# Side-chain changes in an antibody against a putative anti-sigma-factor antagonist

The antibody covers a largely helical surface of a putative anti-sigma-factor antagonist from Megalodesulfovibrio gigas. Charged side chains lie toward one side of this surface and a greasy patch toward the other. The structures and binding outcomes described here are computational estimates, and none has been measured.

Target sequence: MVTHRLVMTENIVAATVSALRQAAEQAMDSGATRLQLDLARVQDLDSVGLSVLIGISMSLQRAGGALELYNVRDEVFDIIHSMRLDKHFQVHRFPTERDATSS

Starting antibody Fv: VH: QVQLVQSGAEVKKPGASVKVSCKASGYTSTGRFIGWFRQAPGQGLEWIGDIALNSGYTNYNEIFKGKATMTADTSTNTAYMELSSLRSEDTAVYYCSRYSFIDSEDYWGQGTLVTVSS VL: DIQMTQRPDSLSASVGDRVTMSCKSSQSLRLGDSSINFLTWYQQKPGQPPKLLIYWADNRASGVPDRFSGSGSGTDFTFTISSLQPEDIATYYCQNFLSIPLTFGQGTKVEIK

The predicted pose of the binder on its target:
């Protein structure tokens, strides 16, 4: 199991998703089977962006790995969850002030 | 341009083995998976399995486990599929295909006819 | 395993006719509640490998003419040729691309009257 981490600097939408596609392809070509995306700076996800995430997830799962999403903000999580895809993309939500103190 | 070129036709006796090759040219970071399929004369398509070319990770259709063995040589961009203990019902055209969940393209080899006759 | 069933097994039509065929899967090919269904349509002419026509149930592959289309979701899918051409003589296959084993329908053979 080879893990690669990517920090997203742009939203995951049609206008900006090509960089994610390319980085994910490069990671998998290098043998990565687990890809961890830091979505702390991601505030928007459209249908094109979702299709790219789904394609990456399917490729990783077929290779025995997974796509993992970290620091997922509420707006993005709500989209993923409403489509029942949160089990397919191991999703870790963005911590809040309440989350930090409630443990 | 991406091309998949398969090894030539084979005639085998029952009980023998055959190894079919699938050489990919025109790419260095494409071909997330090389899939293997078979098609008996006059019949439909059947998926044997696939191999992730750069990692060697394999997925087999359960009915082909123990029958088919898939390998890859990344230095030559070549995938292989070996069939063991051949029977007459293994007579088919065997295809390799490059496919991915990230793009909308697939590429197919020309097919390799394997004939098993007593 | 997801079983794929196509109807009809064969059909004969005239040039210019609208041709439809169905594909049913034993389990949903939809990923979650998304609009994405992992159902693929291939065309295969005699002596040739399959050719991708439609991916994700309703998306045409690059270079595929507009007369070819797919529709449906979940377990019920339809493939349509809006105006049959002589070069469309082939067998058409649907395929589960959601889960392994990747499984195919038995095919629909299309002939010209």
């Amino acid at each position: 199991m080879v893990t690669h981490r990517l920090v997203m600097t742009e939203n995951i939408v049609a206008a900006t998703v090509s960089a994610l596609r390319q980085a994910a392809e490069q990671a998998m070509d290098s043998g990565a089977t687990r890809l961890q995306l830091d979505l702390a700076r991601v505030q928007d996800l459209d249908s094109v962006g979702l299709s790219v995430l789904i394609g990456i997830s399917m490729s990783l799962q077929r290779a025995g790995g997974a796509l993992e999403l970290y620091n997922v903000r509420d707006e993005v999580f709500d989209i993923i969850h409403s489509m029942r895809l949160d089990k397919h993309f191991q999703v870790h939500r963005f911590p809040t002030e309440r989350d930090a103190t409630s443990s | 341009q991406v091309q998949l070129v398969q090894s030539g036709a084979e005639v085998k006796k029952p009980g023998a083995s055959v190894k079919v090759s699938c050489k990919a040219s025109g790419y260095t970071s494409t071909g997330r998976f090389i899939g293997w399929f078979r098609q008996a004369p006059g019949q439909g398509l059947e998926w044997i399995g696939d191999i992730a070319l750069n990692s060697g990770y394999t997925n087999y259709n359960e009915i082909f486990k123990g029958k088919a063995t898939m390998t890859a040589d990344t230095s030559t961009n070549t995938a292989y599929m070996e069939l063991s203990s051949l029977r007459s019902e293994d007579t088919a055209v065997y295809y390799c295909s490059r496919y991915s969940f990230i793009d909308s393209e697939d590429y197919w080899g020309q097919g390799t006819l394997v004939t098993v006759s007593s | 395993d997801i079983q794929m069933t196509q109807r009809p097994d064969s059909l004969s039509a005239s040039v210019g006719d609208r041709v439809t065929m169905s594909c049913k899967s034993s389990q949903s090919l939809r990923l979650g509640d998304s609009s994405i269904n992992f159902l693929t349509w291939y065309q295969q002419k005699p002596g040739q490998p399959p050719k991708l026509l439609i991916y994700w149930a309703d998306n045409r592959a690059s270079g595929v003419p507009d007369r070819f289309s797919g529709s449906g979701s979940g377990t019920d899918f339809t493939f349509t040729i809006s105006s049959l051409q002589p070069e469309d003589i082939a067998t058409y296959y649907c395929q589960n691309f959601l889960s392994i084993p990747l499984t195919f329908g038995q095919g629909t053979k299309v002939e010209i009257k």

Numbering is sequential along each chain, and residues without a heavy-chain or light-chain label belong to the target. Initially, the heavy chain covers R21, E25, D29 and much of the stretch from G55 to G64. The light chain lies over S51, I54, M58 and the region from M83 to H88, and both chains reach R62. Each candidate is compared with the parent sequence, the best design up to that point.

Candidate 1. Light-chain L31F changes a CDR-L1 leucine that rests against I54, L85 and H88. The predicted annotation for this change is affinity-enhancing. Phenylalanine keeps those contacts and adds M58, probably because its broader ring covers more of the hydrophobic patch. This becomes the parent sequence.

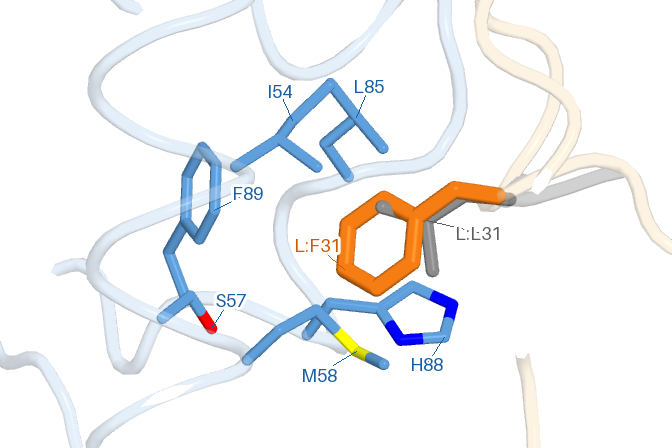
Light-chain L31F near target I54, M58, L85 and H88, with the old side chain gray, the new one orange and target residues blue. These views use one predicted model apiece and draw its polar contacts as dashes; only those that persist from model to model count as bonds in the text.

Candidate 2. Heavy-chain F33W and Y57T come with light-chain S34V. The phenylalanine touches S59, R62 and A63, the tyrosine covers R62 through G64, and the serine grazes I54 and M83. If you make these changes, predicted binding drops sharply. No reliable binding geometry emerges. Crowding by tryptophan or loss of the tyrosine ring could be responsible. The parent sequence stays.

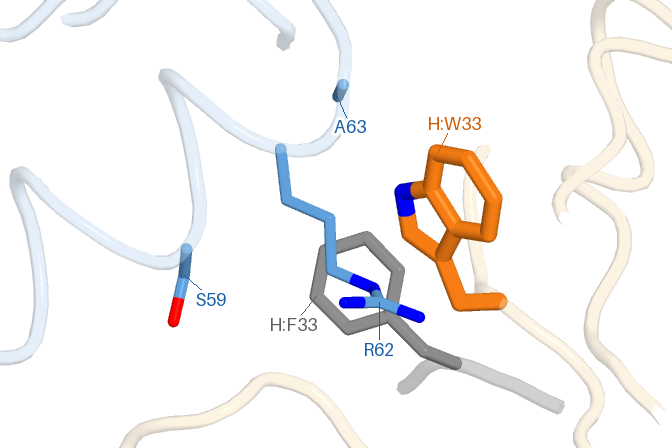
Heavy-chain F33W beside target S59, R62 and A63.

Candidate 3. Heavy-chain Y57F and F101Y join light-chain G32F. The tyrosine covers R62 through G64, the CDR-H3 phenylalanine lies against G55, M58, S59 and R62, and the glycine skims M83, L85 and H88. Predicted binding trails that of the parent sequence, which is kept. Heavy-chain Y101 hydrogen-bonds to R62 and light-chain F32 meets R84, L85 and H88, but the antibody shifts, losing several contacts with I54, S59 and R62. The added bulk may disturb its seating.

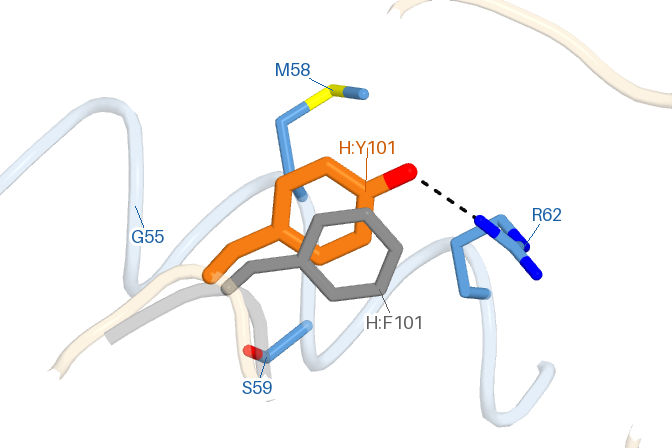
Heavy-chain F101Y with target G55, M58, S59 and R62.

Candidate 4. Light-chain L98W and I100W alter CDR-L3, where the leucine brushes M58 and R62 and the isoleucine leans on R62. So here's the deal: this variant is predicted to bind much worse. Its placement on the target is uncertain, perhaps because two tryptophans need more room than this spot offers. Neither is kept.

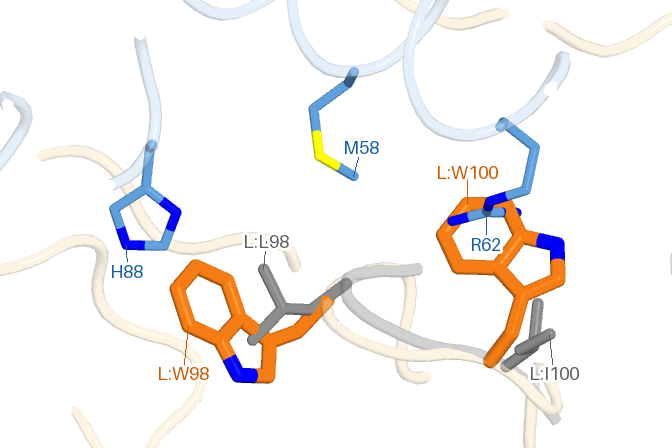
Light-chain L98W and I100W, overlaid on the parent pose near target M58, R62 and H88.

Candidate 5. Heavy-chain N54G and D103F are paired. The CDR-H2 asparagine touches M28 and G31 and hydrogen-bonds to the backbone of M28 and A32, while the CDR-H3 aspartate sits near the like-charged E25. Were the binder to take on both, the expected result would be improved binding. Glycine gives up those bonds, but heavy-chain F103 lies against R21 and E25, and heavy-chain R32 gains a salt bridge to D29. Relief of charge repulsion is a plausible reason, although neither change is tested alone. Both enter the parent sequence.

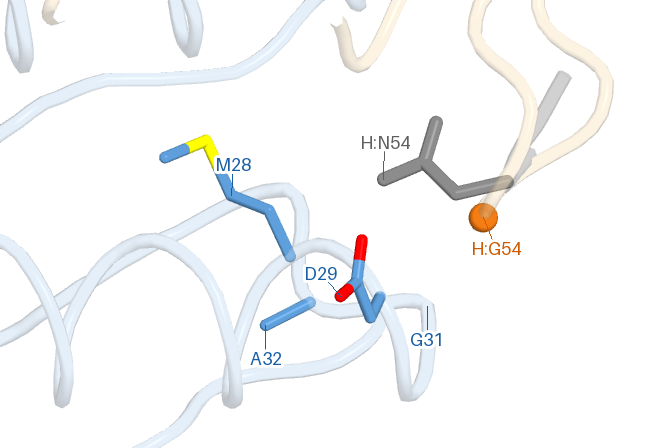
Heavy-chain N54G near target M28, D29, G31 and A32.

Candidate 6. Light-chain S34T and F38L change a serine that grazes I54, M83 and L85 and a phenylalanine that covers I54 and M58. The computed annotation is strongly affinity-reducing. Threonine meets L85, but leucine retains only M58, and contacts with S59 and R62 disappear elsewhere. The smaller leucine may leave the greasy patch underfilled. The parent sequence stands.

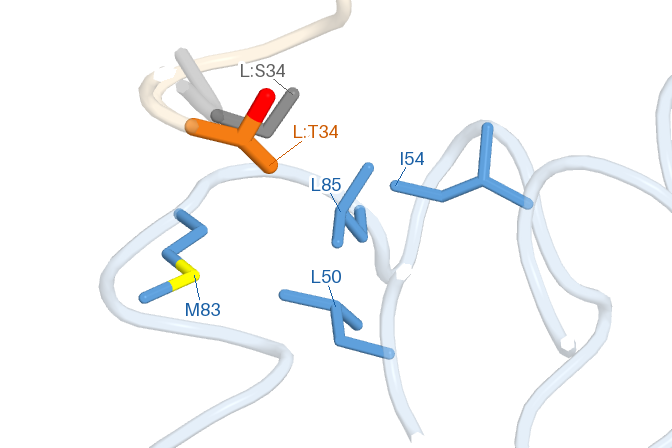
Light-chain S34T among target L50, I54, M83 and L85.

Candidate 7. Light-chain F97D replaces a CDR-L3 ring that only brushes M58 and R62. If you make this change, predicted binding stays about where it is. Aspartate forms no salt bridge with R62, suggesting that this position is too peripheral to matter much. Elsewhere, the heavy chain trades its salt bridge to D29 for hydrogen bonds. The change is not retained.

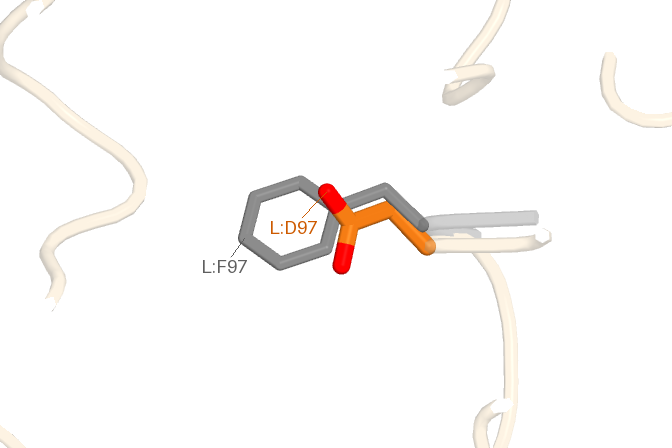
Light-chain F97D, with no target residue close enough to draw.

Candidate 8. Heavy-chain G54A and Y57H alter a glycine that skims M28, D29 and G31 and the tyrosine over R62 through G64. Modelled binding falls short of the parent sequence's, so both are dropped. Alanine touches D29, while histidine keeps A63 and G64 but loses R62. The smaller, more polar ring may cover this surface less well, though the alanine could also contribute.

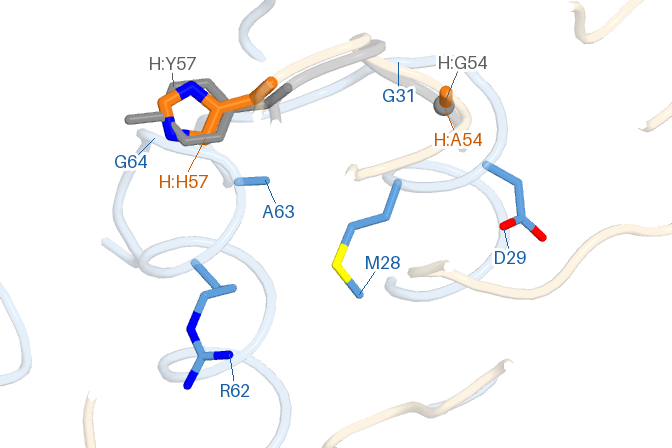
Heavy-chain G54A and Y57H near target D29, G31, R62, A63 and G64.

Candidate 9. Heavy-chain Y57H, at the tyrosine over R62 through G64, now accompanies light-chain D33G and F38L. The aspartate touches M83 and forms a salt bridge with R84, and the phenylalanine covers I54 and M58. Here's the upshot: the variant is expected to bind worse. Histidine hydrogen-bonds to the R62 backbone, glycine keeps only a backbone bond to M83, and leucine again misses I54. Lost packing may outweigh the new bond. The parent sequence remains.

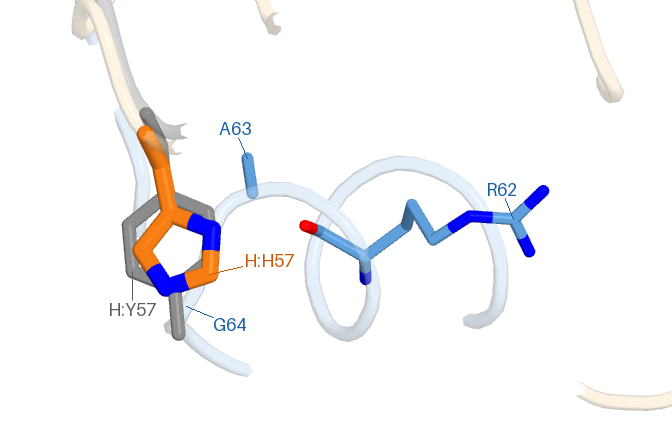
Heavy-chain Y57H beside target R62, A63 and G64.

Candidate 10. Heavy-chain F101Y and I102D come with light-chain I100Y. The phenylalanine contacts G55, M58, S59 and R62, its neighbor contacts R21, E25, G55 and I56, and the light-chain isoleucine meets R62. Were the binder to adopt these, predicted binding would be essentially unchanged. CDR-H3 rearranges: heavy-chain Y101 hydrogen-bonds to D29 and S59, heavy-chain D102 barely reaches the target, and heavy-chain F103 moves onto M58 and R62. Light-chain Y100 still touches R62, but the salt bridge to that arginine is lost. Gains seem to offset losses, and nothing is carried forward.

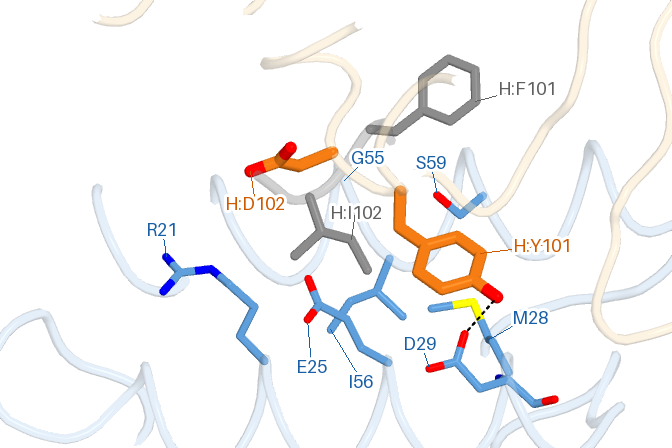
Heavy-chain F101Y and I102D with target R21, E25, D29, I56 and S59.

Candidate 11. Heavy-chain D50E and Y57F join light-chain L98F. The aspartate forms a salt bridge with R62, the tyrosine covers R62 through G64, and the leucine grazes M58 and R62. The predicted annotation is affinity-neutral. Glutamate preserves the bridge, and each phenylalanine reproduces the old contacts, which suggests the tyrosine hydroxyl is dispensable. The parent sequence is unchanged.

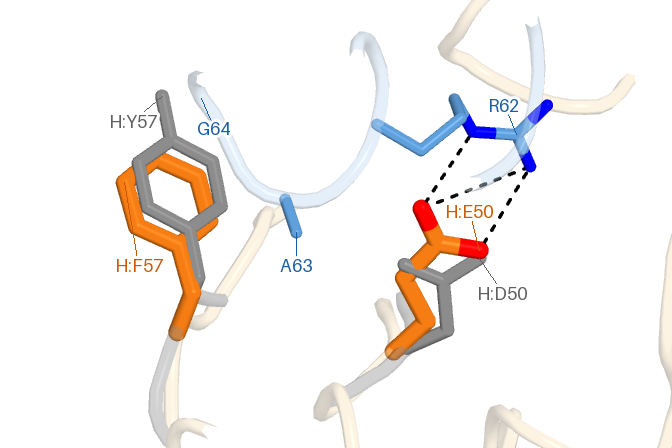
Heavy-chain D50E and Y57F beside target R62, A63 and G64.

Candidate 12. Light-chain F31Y, D33G and D58S are combined. The phenylalanine sits among I54, M58, L85 and H88, the first aspartate engages M83 and R84, and the second, in CDR-L2, has no lasting target contact. If you make all three, predicted binding goes up. Tyrosine keeps the ring's contacts and adds a hydrogen bond to S57. Glycine loses the R84 salt bridge but holds the backbone bond to M83, and serine stays clear of the target. The new hydrogen bond may explain the gain, but its share is not isolated. This becomes the parent sequence.

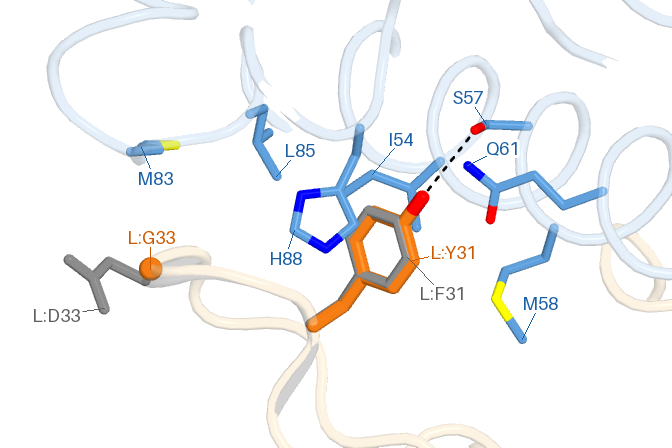
Light-chain F31Y and D33G near target I54, S57, M58, M83, L85 and H88.

Candidate 13. Heavy-chain R32Y and S55R accompany light-chain I36M. The arginine now pairs with E25, the serine skims G31, T33 and A63, and the isoleucine rests on S51 and I54. Predicted binding lags far behind that of the parent sequence, which stays. The modelled complex is too uncertain to read, though removing the positive partner of E25 is one possible cause.

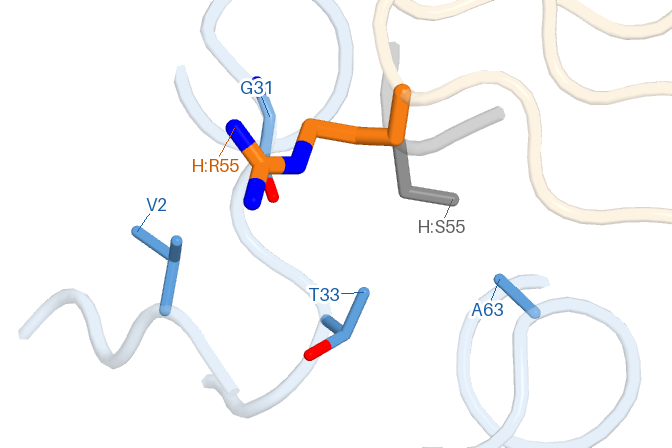
Heavy-chain S55R, overlaid on the parent pose near target G31, T33 and A63.

Candidate 14. Heavy-chain S29Y and Y57D come with light-chain F38D. The serine has no consistent contact, the tyrosine now covers A63 and G64, and the phenylalanine covers I54 and M58. The bottom line: this variant is predicted to bind far worse. No dependable pose is found. Putting charges against nonpolar surfaces probably costs both packing and favorable contact with water. All three are discarded.

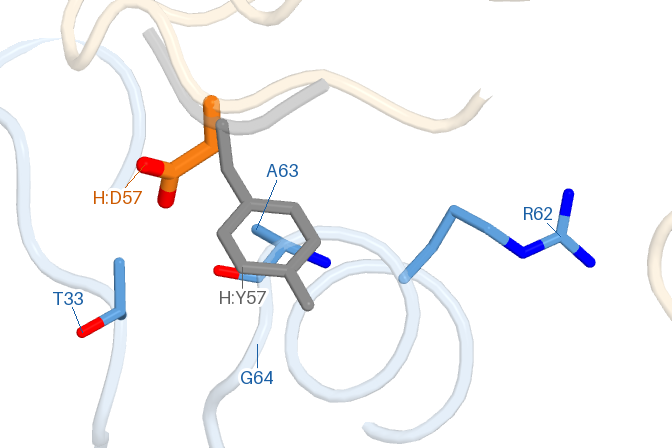
Heavy-chain Y57D, overlaid on the parent pose near target R62, A63 and G64.

Candidate 15. Heavy-chain Y57I alone replaces the ring over A63 and G64. Were the binder to take it on, the expected result would be weaker binding. Isoleucine reaches only A63, and heavy-chain R32 swaps its E25 salt bridge for a bond to the M28 backbone. A flat ring probably lies across this surface better than a branched side chain. Tyrosine stays.

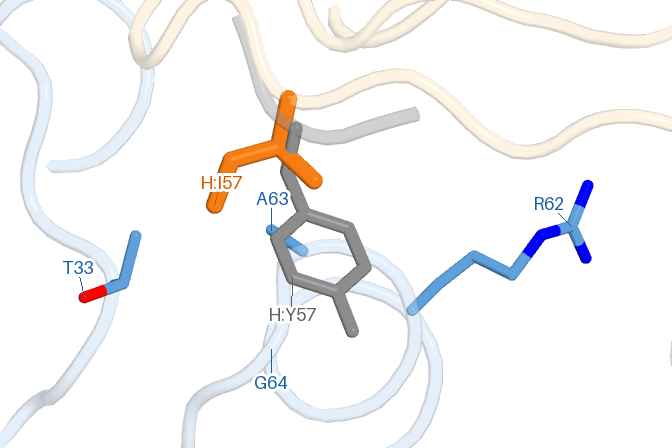
Heavy-chain Y57I near target T33, R62, A63 and G64.

Candidate 16. Light-chain G32L and I36L change the glycine skimming M83, L85 and H88 and the isoleucine on S51 and I54. The computed annotation is markedly affinity-reducing. The first leucine meets L85 and H88 and the second preserves the old contacts. However, heavy-chain F103 leaves R21 and E25, and the E25 salt bridge breaks. Local contacts do not explain the loss, although replacing glycine may strain CDR-L1. Neither is kept.

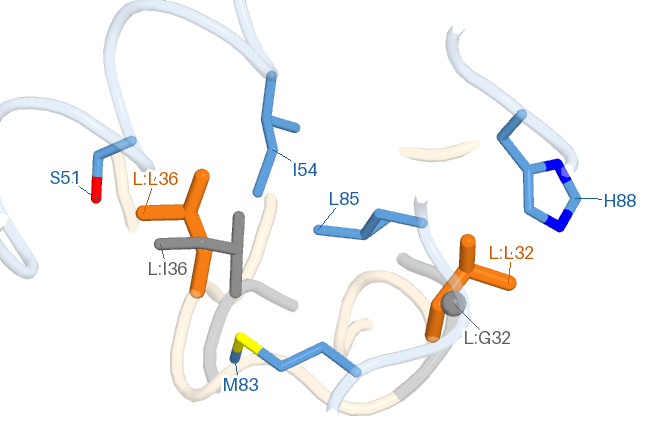
Light-chain G32L and I36L with target S51, I54, M83, L85 and H88.

Candidate 17. Heavy-chain G54S and light-chain Y31R replace the glycine near M28, D29 and G31 and the tyrosine that bonds to S57 amid I54, M58, L85 and H88. If you make this pair, predicted binding falls steeply. The antibody has no convincing placement. Arginine is probably ill suited to the greasy patch, though serine may share the blame. The parent sequence holds.

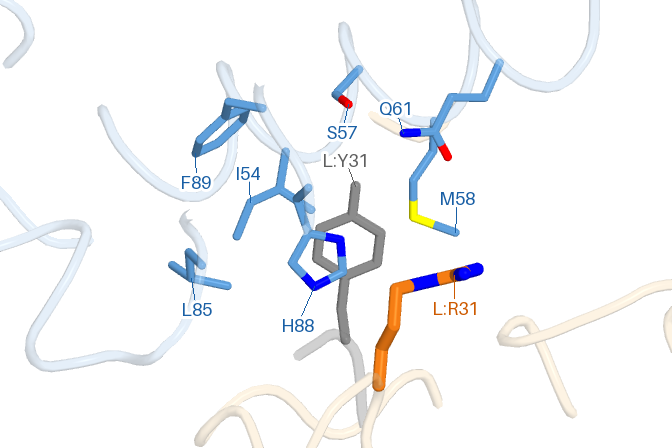
Light-chain Y31R among target I54, S57, M58, L85 and H88.

Candidate 18. Light-chain S34N, S99N and L102S alter marginal contacts, the first with I54 and M83 and the others with R62. Predicted binding resembles that of the parent sequence. Both asparagines remain peripheral, and the new serine hydrogen-bonds to R62, apparently with little net benefit. These changes are not adopted.

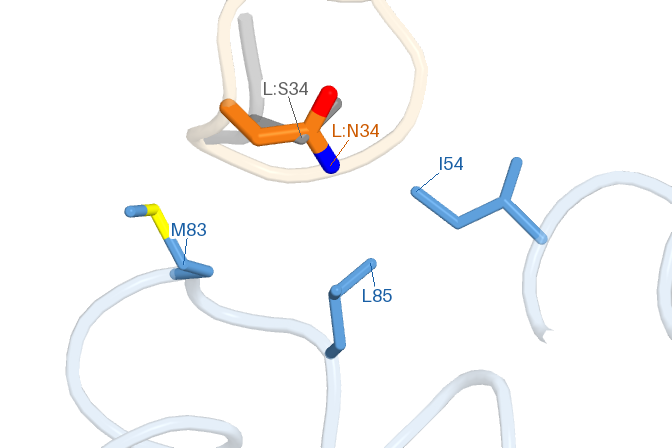
Light-chain S34N near target I54, M83 and L85.

The best design overall is candidate 12, carrying heavy-chain N54G and D103F and light-chain L31Y, D33G and D58S. Its interface is confidently modelled, and it is predicted to bind far better than the starting antibody.

Final sequence: VH: QVQLVQSGAEVKKPGASVKVSCKASGYTSTGRFIGWFRQAPGQGLEWIGDIALGSGYTNYNEIFKGKATMTADTSTNTAYMELSSLRSEDTAVYYCSRYSFIFSEDYWGQGTLVTVSS VL: DIQMTQRPDSLSASVGDRVTMSCKSSQSLRYGGSSINFLTWYQQKPGQPPKLLIYWASNRASGVPDRFSGSGSGTDFTFTISSLQPEDIATYYCQNFLSIPLTFGQGTKVEIK

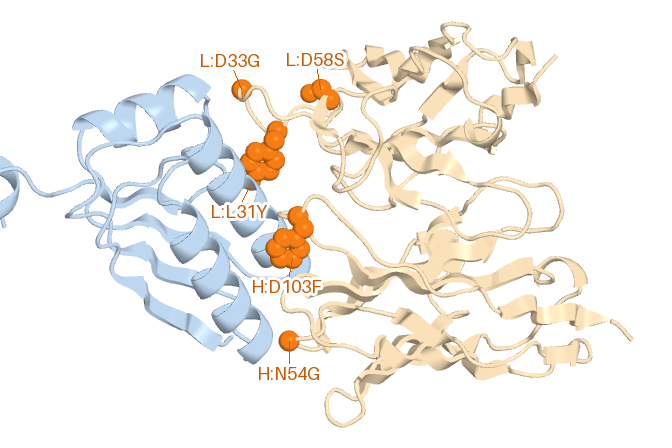
The final complex, with the target pale blue, the antibody pale orange and side chains that differ from the start shown as orange spheres.

On this target, the predictions favor aromatic cover for the patch formed by I54, M58, L85 and H88. Light-chain position 31 suits a ring, with tyrosine also reaching S57, and light-chain F38 and I36 complete the cover of I54. Along the helix, the favored design places heavy-chain F101 and I102 around G55, an acid at heavy-chain 50 against R62, and tyrosine at heavy-chain 57 over A63 and G64, where phenylalanine also appears tolerated. Near E25, it uses heavy-chain R32 and an uncharged ring at heavy-chain 103. The R84 salt bridge appears expendable.

The predictions argue against a branched replacement for heavy-chain Y57. With less certainty, because the changes come in groups, they also disfavor an acid beside E25, charges on the greasy patch, shrinking light-chain F38, enlarging the glycines at light-chain 32 and heavy-chain 54, and crowding R62 with tryptophans.